# Nanobody recognition of a bacterial PIN domain-containing protein

The target is a bacterial PIN domain-containing protein: MKGDRFVLDTNVLISAALSADSTPARVTLWVIAHARLIFAEATFEEFRSRLWRPKFDRYLTIERRNQILHDFSAIADWVELNDDALPVSSRDPDDDMFIRAAMAGSARWLVSGHKDLLDVQGLPAITILTPADMLKRISA

The starting nanobody, numbered sequentially along its chain, is: EVQLVESGGGLVQAGGSLRLFCAASGFTLSPYVMAWLRQAPGKRREWVALILSIGLAAYADSVKDRFTISRDNAKNTVSLQMNSLKPEDTAIYFCARLGRRQFDLWGQGTQVTVSS

Predicted structure:
Amino acid sequence: MKGDRFVLDTNVLISAALSADSTPARVTLWVIAHARLIFAEATFEEFRSRLWRPKFDRYLTIERRNQILHDFSAIADWVELNDDALPVSSRDPDDDMFIRAAMAGSARWLVSGHKDLLDVQGLPAITILTPADMLKRISA
Amino acid sequence: EVQLVESGGGLVQAGGSLRLFCAASGFTLSPYVMAWLRQAPGKRREWVALILSIGLAAYADSVKDRFTISRDNAKNTVSLQMNSLKPEDTAIYFCARLGRRQFDLWGQGTQVTVSS
Repeated sequence: MKGDRFVLDTNVLISAALSADSTPARVTLWVIAHARLIFAEATFEEFRSRLWRPKFDRYLTIERRNQILHDFSAIADWVELNDDALPVSSRDPDDDMFIRAAMAGSARWLVSGHKDLLDVQGLPAITILTPADMLKRISA
Repeated sequence: EVQLVESGGGLVQAGGSLRLFCAASGFTLSPYVMAWLRQAPGKRREWVALILSIGLAAYADSVKDRFTISRDNAKNTVSLQMNSLKPEDTAIYFCARLGRRQFDLWGQGTQVTVSS
């Protein structure tokens, strides 16, 4: 797992940015310290778009949002996605970008709490698991 | 001119503590991810600690729970508190600024020597 490449879904990243003691934050910090975070333009744009939703105006200034986005963009490796058909897909088409990013980045791990992603089968090179299950693996 | 200057290095006995400082000049530190790295004689430079602009910090296994990175954006500094020092911690310590996916600004380094 050390030195491996990781895709973290949008909710994992937002949780890490908002609460340092959360399970998503512990996983994210471990990935920053021991592994490589992968972004594609599409998955980063999903993170940016979610972070700018008005519901966060009570918690985050404009400056703080820009800091979060700058931090994560600076620490990650970036990959380009192609238009190739996926061998498998999630029931939620908005999840396809995470599968595409993991394939393009040769990511061993895709961390998500989203049931539709967790239910995806037929990707033998990629393990999709929850932040809690990931934390158990990195803690063992 | 844009530079980072480390200070606070020195000779310390094993088990002791030391605090390193990194002062930035010519630019504002606050939007940057900052790091400490170290290089022992004959070894590759290794990553020690990293702090995001939002304050989240990550550590190499060899220093976790012994070292603490912090930033003071008002003073334009980053610091490294080093506790429970071991002879293996002997190295030149460098402060660095993370640009896009690589460090783009380095200090000259400060020597830390831990005697047994």

Nothing here has been assayed: all structures and effects on binding are a model's predictions.

1. The first candidate is I54Q/R101I. The binder's I54, in CDR2, rests against target A17, R64, Q67 and I68 and makes backbone hydrogen bonds to R64 and D71. In CDR3, R101 pairs its backbone with target A74 and touches A76. Predicted affinity decreases sharply, and the starting design remains the running best. No reliable complex emerges, so the loss cannot be traced to either change.

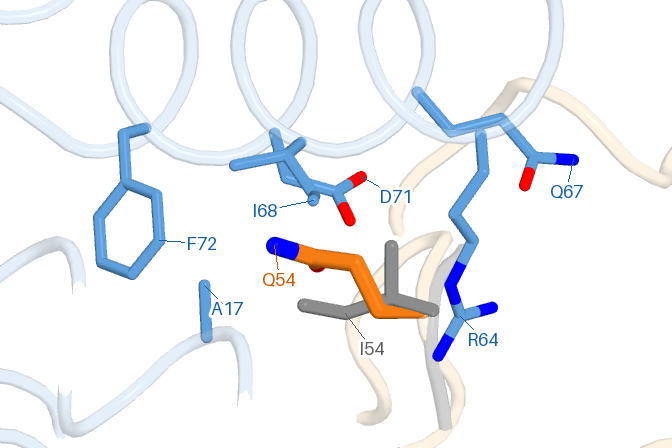
I54Q is laid onto the earlier pose near target R64, Q67, I68 and D71, with the old side chain gray, the new one orange and target residues blue. These views use one predicted model apiece and draw its polar contacts as dashes; a bond that most other predictions lack is treated as absent in the text.

2. P31G/L56M/A58S alters CDR1, where P31 makes a backbone hydrogen bond to target H70, and CDR2, where L56 meets target A20 and A58 meets target A33. The candidate underperforms the starting design in silico by a wide margin. Its placement is uncertain. A serine hydroxyl may be a poor neighbor for the methyl group of A33, but that change is not tested alone.

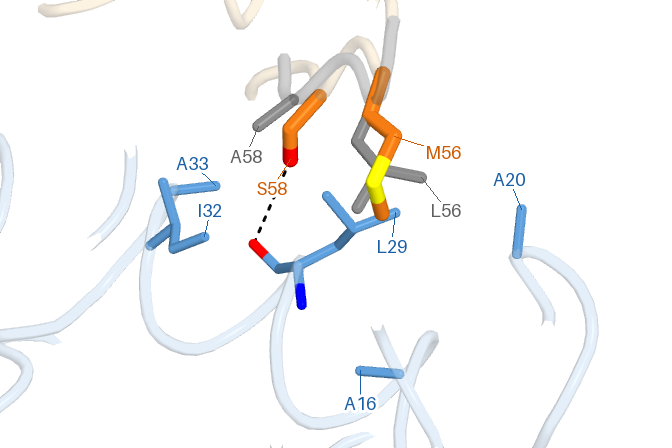
A58S and L56M are shown with target A20, L29, I32 and A33.

3. L50M/L56K replaces two CDR2 leucines: L50 grazes target I32, and L56 lies against target A20. Predicted affinity decreases greatly relative to the start. The model finds no convincing arrangement for the pair. Putting a charge beside a nonpolar alanine is one possible cost, though the methionine may also contribute.

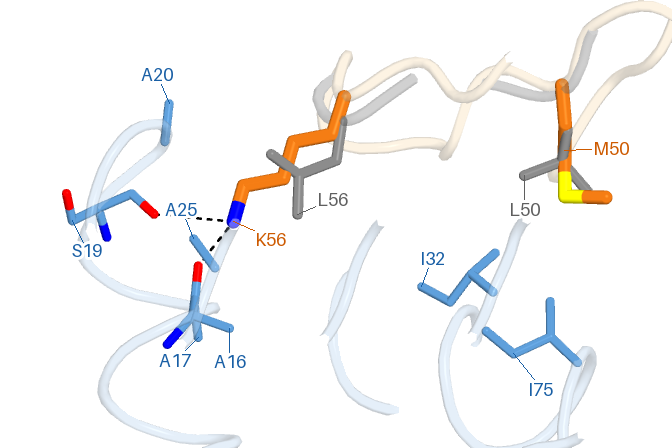
L56K and L50M are shown with target A17, A20, I32 and I75.

4. In Y32D/A58V, the CDR1 tyrosine being replaced has no lasting partner, while A58 touches target A33. This candidate underperforms the starting design in silico and is dropped. D32 only brushes target H70, and V58 keeps the A33 contact. Elsewhere, binder V33 parts from target I75 and binder L56 from target A20, which suggests that the pair of changes slightly unseats the nanobody.

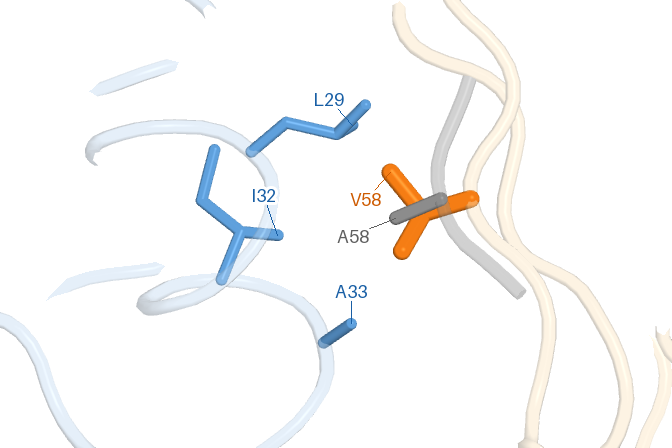
A58V is shown with target L29, I32 and A33.

5. Y32D/L56T/R101G involves all three CDRs: the unengaged Y32, L56 beside target A20, and R101 along target A74 and A76. Predicted affinity increases, and the candidate becomes the running best. D32 now hydrogen-bonds to target H70, T56 skims target L29, and G101 pairs its backbone with both A74 and A76. Binder R100 gains a salt bridge to target E41 and a backbone bond to A74, which binder V33 also reaches. Glycine's flexibility may let CDR3 lie closer along the target's main chain, although the three changes share the credit.

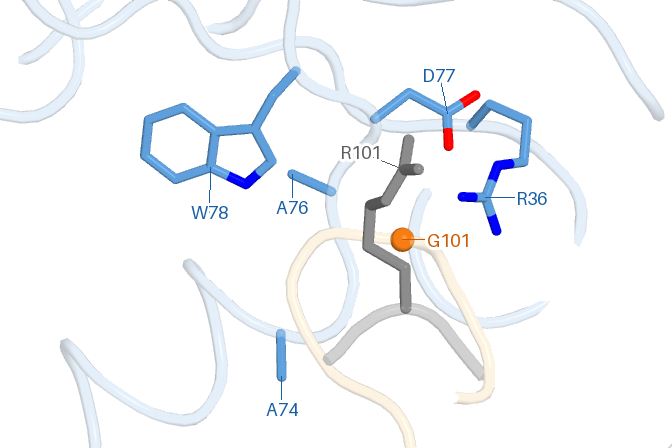
R101G is shown with target A74, A76, D77 and W78.

6. L52I/S53R/I54P rewrites the CDR2 stretch around target D71. L52 leans on that aspartate, S53 hydrogen-bonds to it through backbone and side chain, and I54 adds a backbone bond while touching target R64 and Q67. Against the new running best, predicted affinity decreases steeply. No dependable structure results. Proline lacks a backbone NH and arginine cannot mimic a short hydroxyl, so disrupted bonding to D71 is a plausible cause.

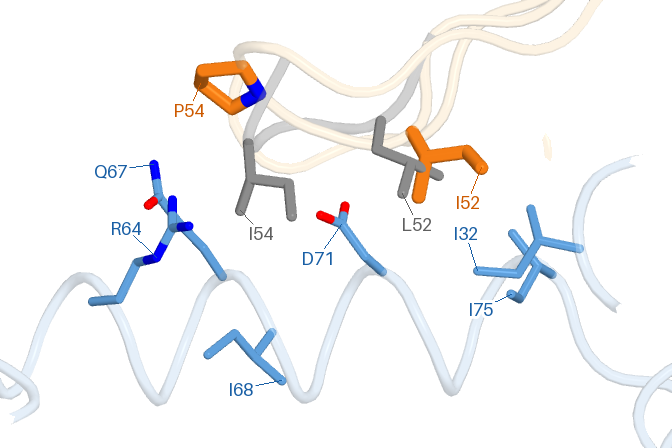
L52I and I54P are laid onto the earlier pose near target R64, Q67, D71 and I75.

7. I54V/A58Y shortens the CDR2 side chain lying on target R64 and Q67 and enlarges the one on target A33. The pair underperforms the running best in silico. V54 keeps its neighbors but loses the backbone bond to target D71. Y58 extends to target I32, and binder P31 settles against target H70. These gains seem insufficient to offset the missing bond, the separation of binder V33 from target I75, and a broken salt bridge between framework D61 and target K2.

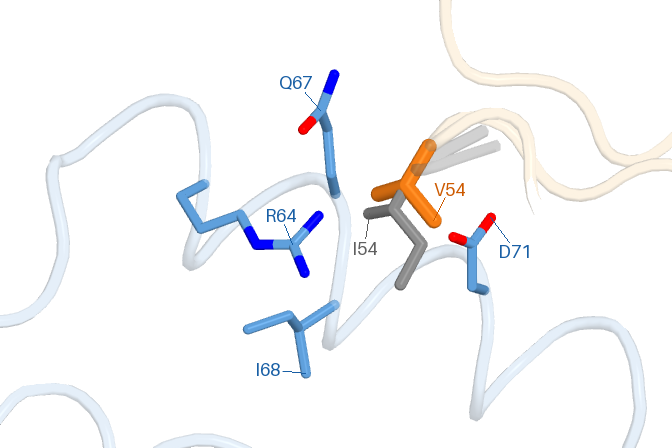
I54V is shown with target R64, Q67, I68 and D71.

8. P31G/L52I replaces the CDR1 proline whose backbone bonds to target H70 and the CDR2 leucine resting on target D71. A large decrease in predicted affinity follows. G31 retains only a glancing contact with H70, while I52 still meets D71. Isoleucine branches closer to the backbone than leucine and might distort the loop, but the contacts do not explain a loss this large.

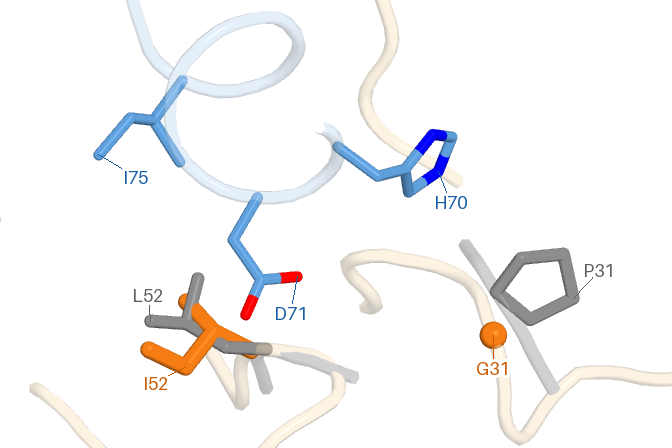
L52I and P31G are shown with target H70, D71 and I75.

9. D32H/I54Y puts rings in place of the aspartate bonded to target H70 and the isoleucine against target R64 and Q67. In silico, the candidate heavily underperforms the running best. H32 hardly reaches H70. Y54 spreads across target R64, Q67, I68 and D71 but lacks the backbone bond to D71, and binder V33 leaves target A74 and I75. The bulky tyrosine may prop the nanobody away from this helix.

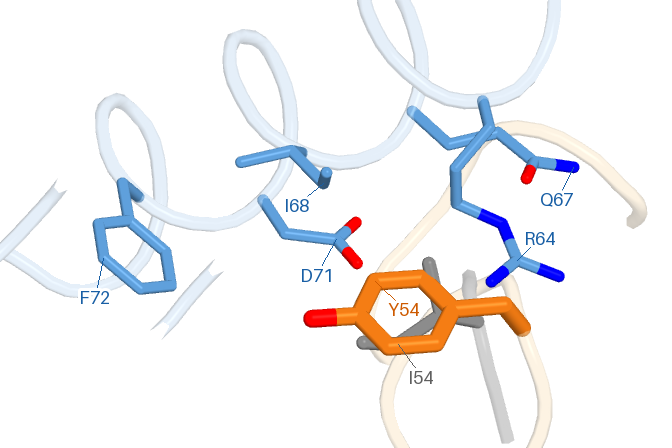
I54Y is shown with target R64, Q67, I68 and D71.

10. P31G/A58V revisits the proline bonded to target H70 and the alanine touching target A33. It outperforms the running best in silico, and both changes are carried forward. G31 preserves the backbone bond and V58 stays on A33, so the partners alone do not explain the gain. Valine may fill the nonpolar patch more fully. Each change has appeared in a losing candidate, a reminder that a combination's result need not apply to its parts.

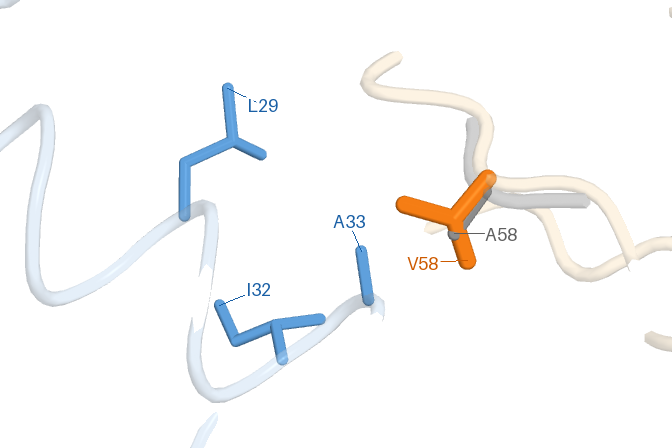
A58V is shown beside target L29, I32 and A33.

11. I54L/L98P/G101M combines an isomer swap beside target R64 and Q67 with two changes in CDR3. There, L98 covers target A74 and I75, and G101 pairs with the backbone of target A74 and A76. Predicted affinity decreases markedly, and the running best stands. The model cannot place this nanobody with confidence. Adding proline and removing glycine both restrict the backbone, and could deny CDR3 the shape it needs for pairing.

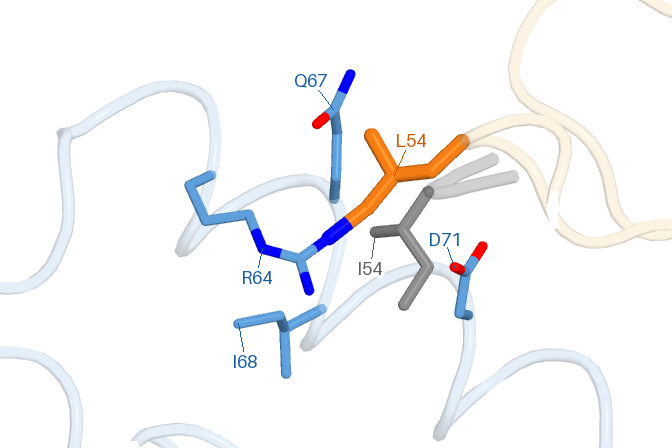
I54L is shown with target R64, Q67, I68 and D71.

12. V58F/L98Y/R100D sets aromatic rings where V58 meets target A33 and where L98 meets target A74 and I75. It also reverses the charge of R100, which bridges to target E41, bonds to the A74 backbone and lies against W78. The candidate severely underperforms in silico. Its binding geometry is unresolved. Repulsion between D100 and target E41 is a reasonable suspect, as is crowding by either ring.

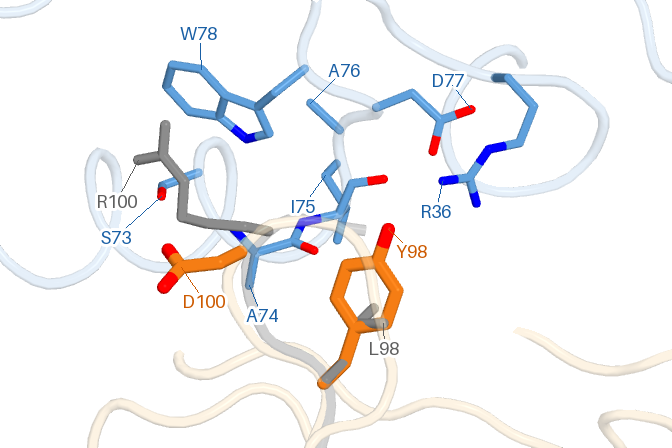
L98Y and R100D are laid onto the earlier pose near target A74, I75, A76 and W78.

13. With L52R/R100Y, an arginine replaces the CDR2 leucine on target D71, and a tyrosine replaces the CDR3 arginine that engages target E41, A74 and W78. Predicted affinity decreases substantially. No trustworthy complex is available to inspect. Tyrosine cannot keep the salt bridge, and R52, despite a charge complementary to D71, may be too long for a site already occupied by hydrogen-bond donors.

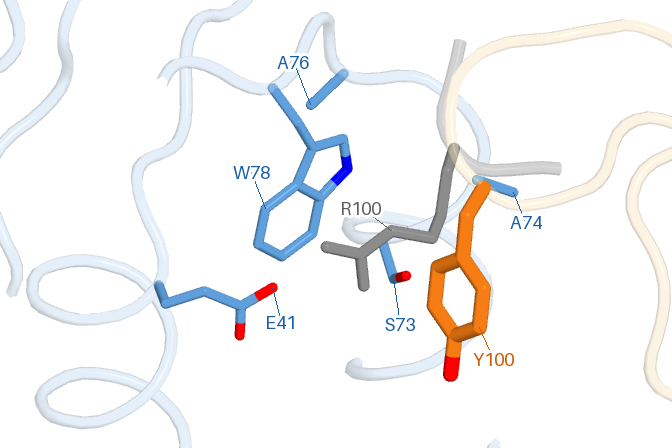
R100Y is laid onto the earlier pose near target E41, A74 and W78.

14. S53F/I54Q/L98I alters the CDR2 residues that hydrogen-bond to target D71, along with the CDR3 leucine over target A74 and I75. It underperforms the running best in silico by a long way. The backbone bonds to D71 survive, but the serine's side-chain bond is gone. F53 touches target Q67, Q54 leaves Q67 while keeping R64, and I98 scarcely reaches its partners. Binder D32 also loses its bond to target H70. Weaker polar pairing and looser packing probably add together.

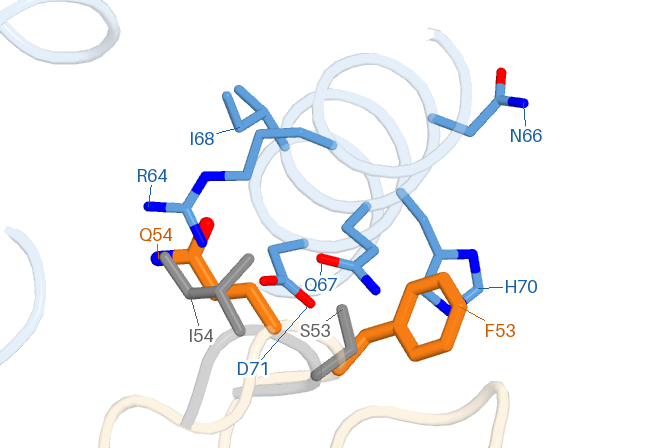
I54Q and S53F are shown with target R64, Q67, H70 and D71.

15. G99N/F103Y adds polar groups to CDR3, where G99 lightly touches target A74 and F103 has no persistent target contact. Predicted affinity increases, making this the running best. N99 remains marginal to A74, Y103 stays unengaged, and binder D32 loses its hydrogen bond to target H70. The contacts do not account for the gain, which might come from the loop's own conformation.

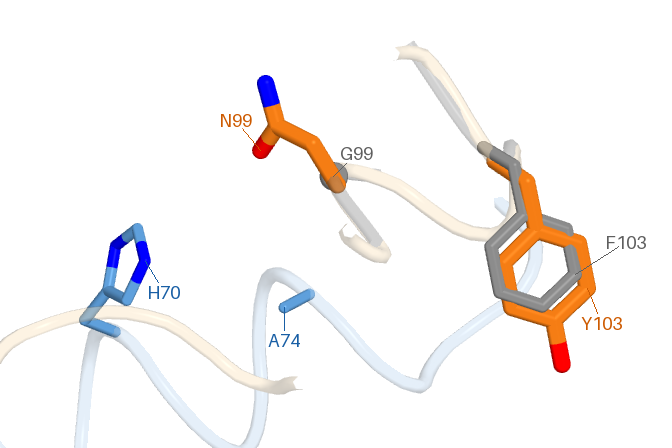
G99N and F103Y are shown with target H70 and A74.

16. V58I/L98F enlarges two nonpolar side chains. In the running best, V58 nestles among target L29, I32 and A33, and L98 spans target A74 and I75. The result is a steep decrease in predicted affinity. I58 gives up L29, F98 gives up A74, and the binder's framework W47 separates from A33. These sites appear to select for shape, so extra bulk at either may push the surfaces apart.

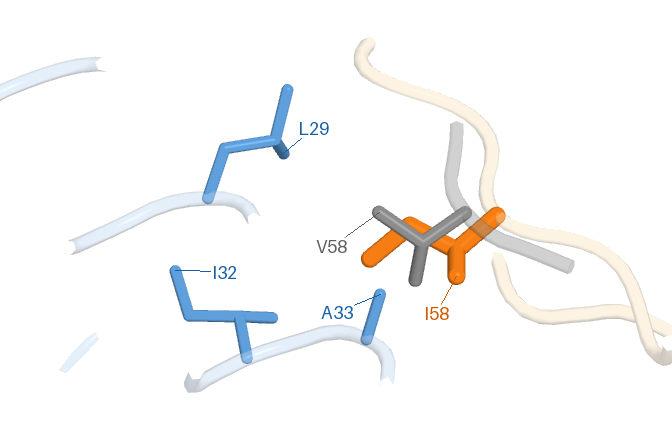
V58I is shown with target L29, I32 and A33.

17. V58D/R100S replaces the valine on target L29, I32 and A33 and the arginine that reaches target E41, A74 and W78. The candidate greatly underperforms in silico, and neither change is kept. No credible bound arrangement is found. A carboxylate on a nonpolar patch is likely to be costly, and serine can supply neither arginine's charge nor its long contact surface.

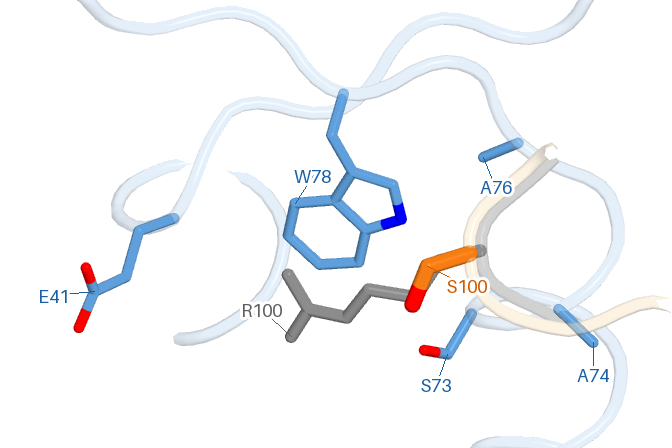
R100S is shown with target E41, A74 and W78.

The overall best is candidate 15, which carries P31G/Y32D/L56T/A58V/G99N/R101G/F103Y. It far outperforms the starting design in silico, and its interface is predicted with confidence.

Its sequence is: EVQLVESGGGLVQAGGSLRLFCAASGFTLSGDVMAWLRQAPGKRREWVALILSIGTAVYADSVKDRFTISRDNAKNTVSLQMNSLKPEDTAIYFCARLNRGQYDLWGQGTQVTVSS

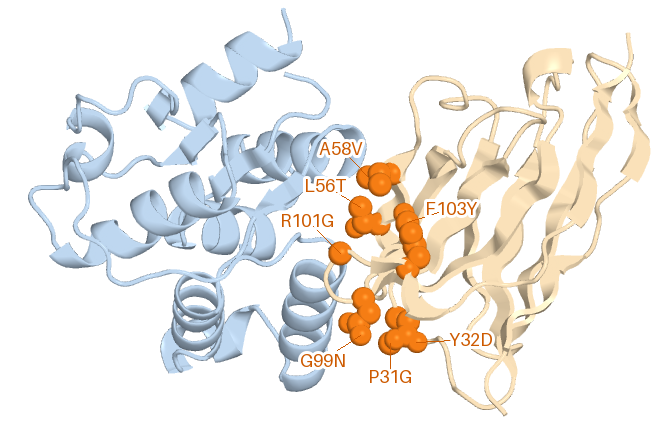
The final complex is shown with the target pale blue, the binder pale orange and the side chains that differ from the start as orange spheres.

The predictions favor a binder that fits closely along the target helix bearing H70 and D71 and follows the loop beyond it. In CDR2, they favor leucine at 52, a small hydrogen-bonding serine at 53 and isoleucine at 54, with backbone bonds to target D71 intact. Binder G31 holds target H70 through its backbone, whereas the bond from binder D32 appears dispensable. Binder V33 and L98 provide aliphatic cover for target A74 and I75. Further along CDR3, the preferred pattern is a long, positive R100 against target E41 and W78, followed by a flexible G101 paired with the target's backbone. On the flank, a compact V58 suits target L29, I32 and A33, supported by framework W47 on A33 and framework D61 opposite target K2.

The predictions disfavor candidates with proline at binder positions 54 or 98, aromatic bulk at 53, 54, 58 or 98, an acid at 58, or any tested replacement of L52, S53, I54, L98 or R100. Because every candidate combines changes, these preferences are inferred from groups of changes. Together they point to preserving backbone hydrogen bonds and salt bridges, with moderately sized nonpolar side chains around them.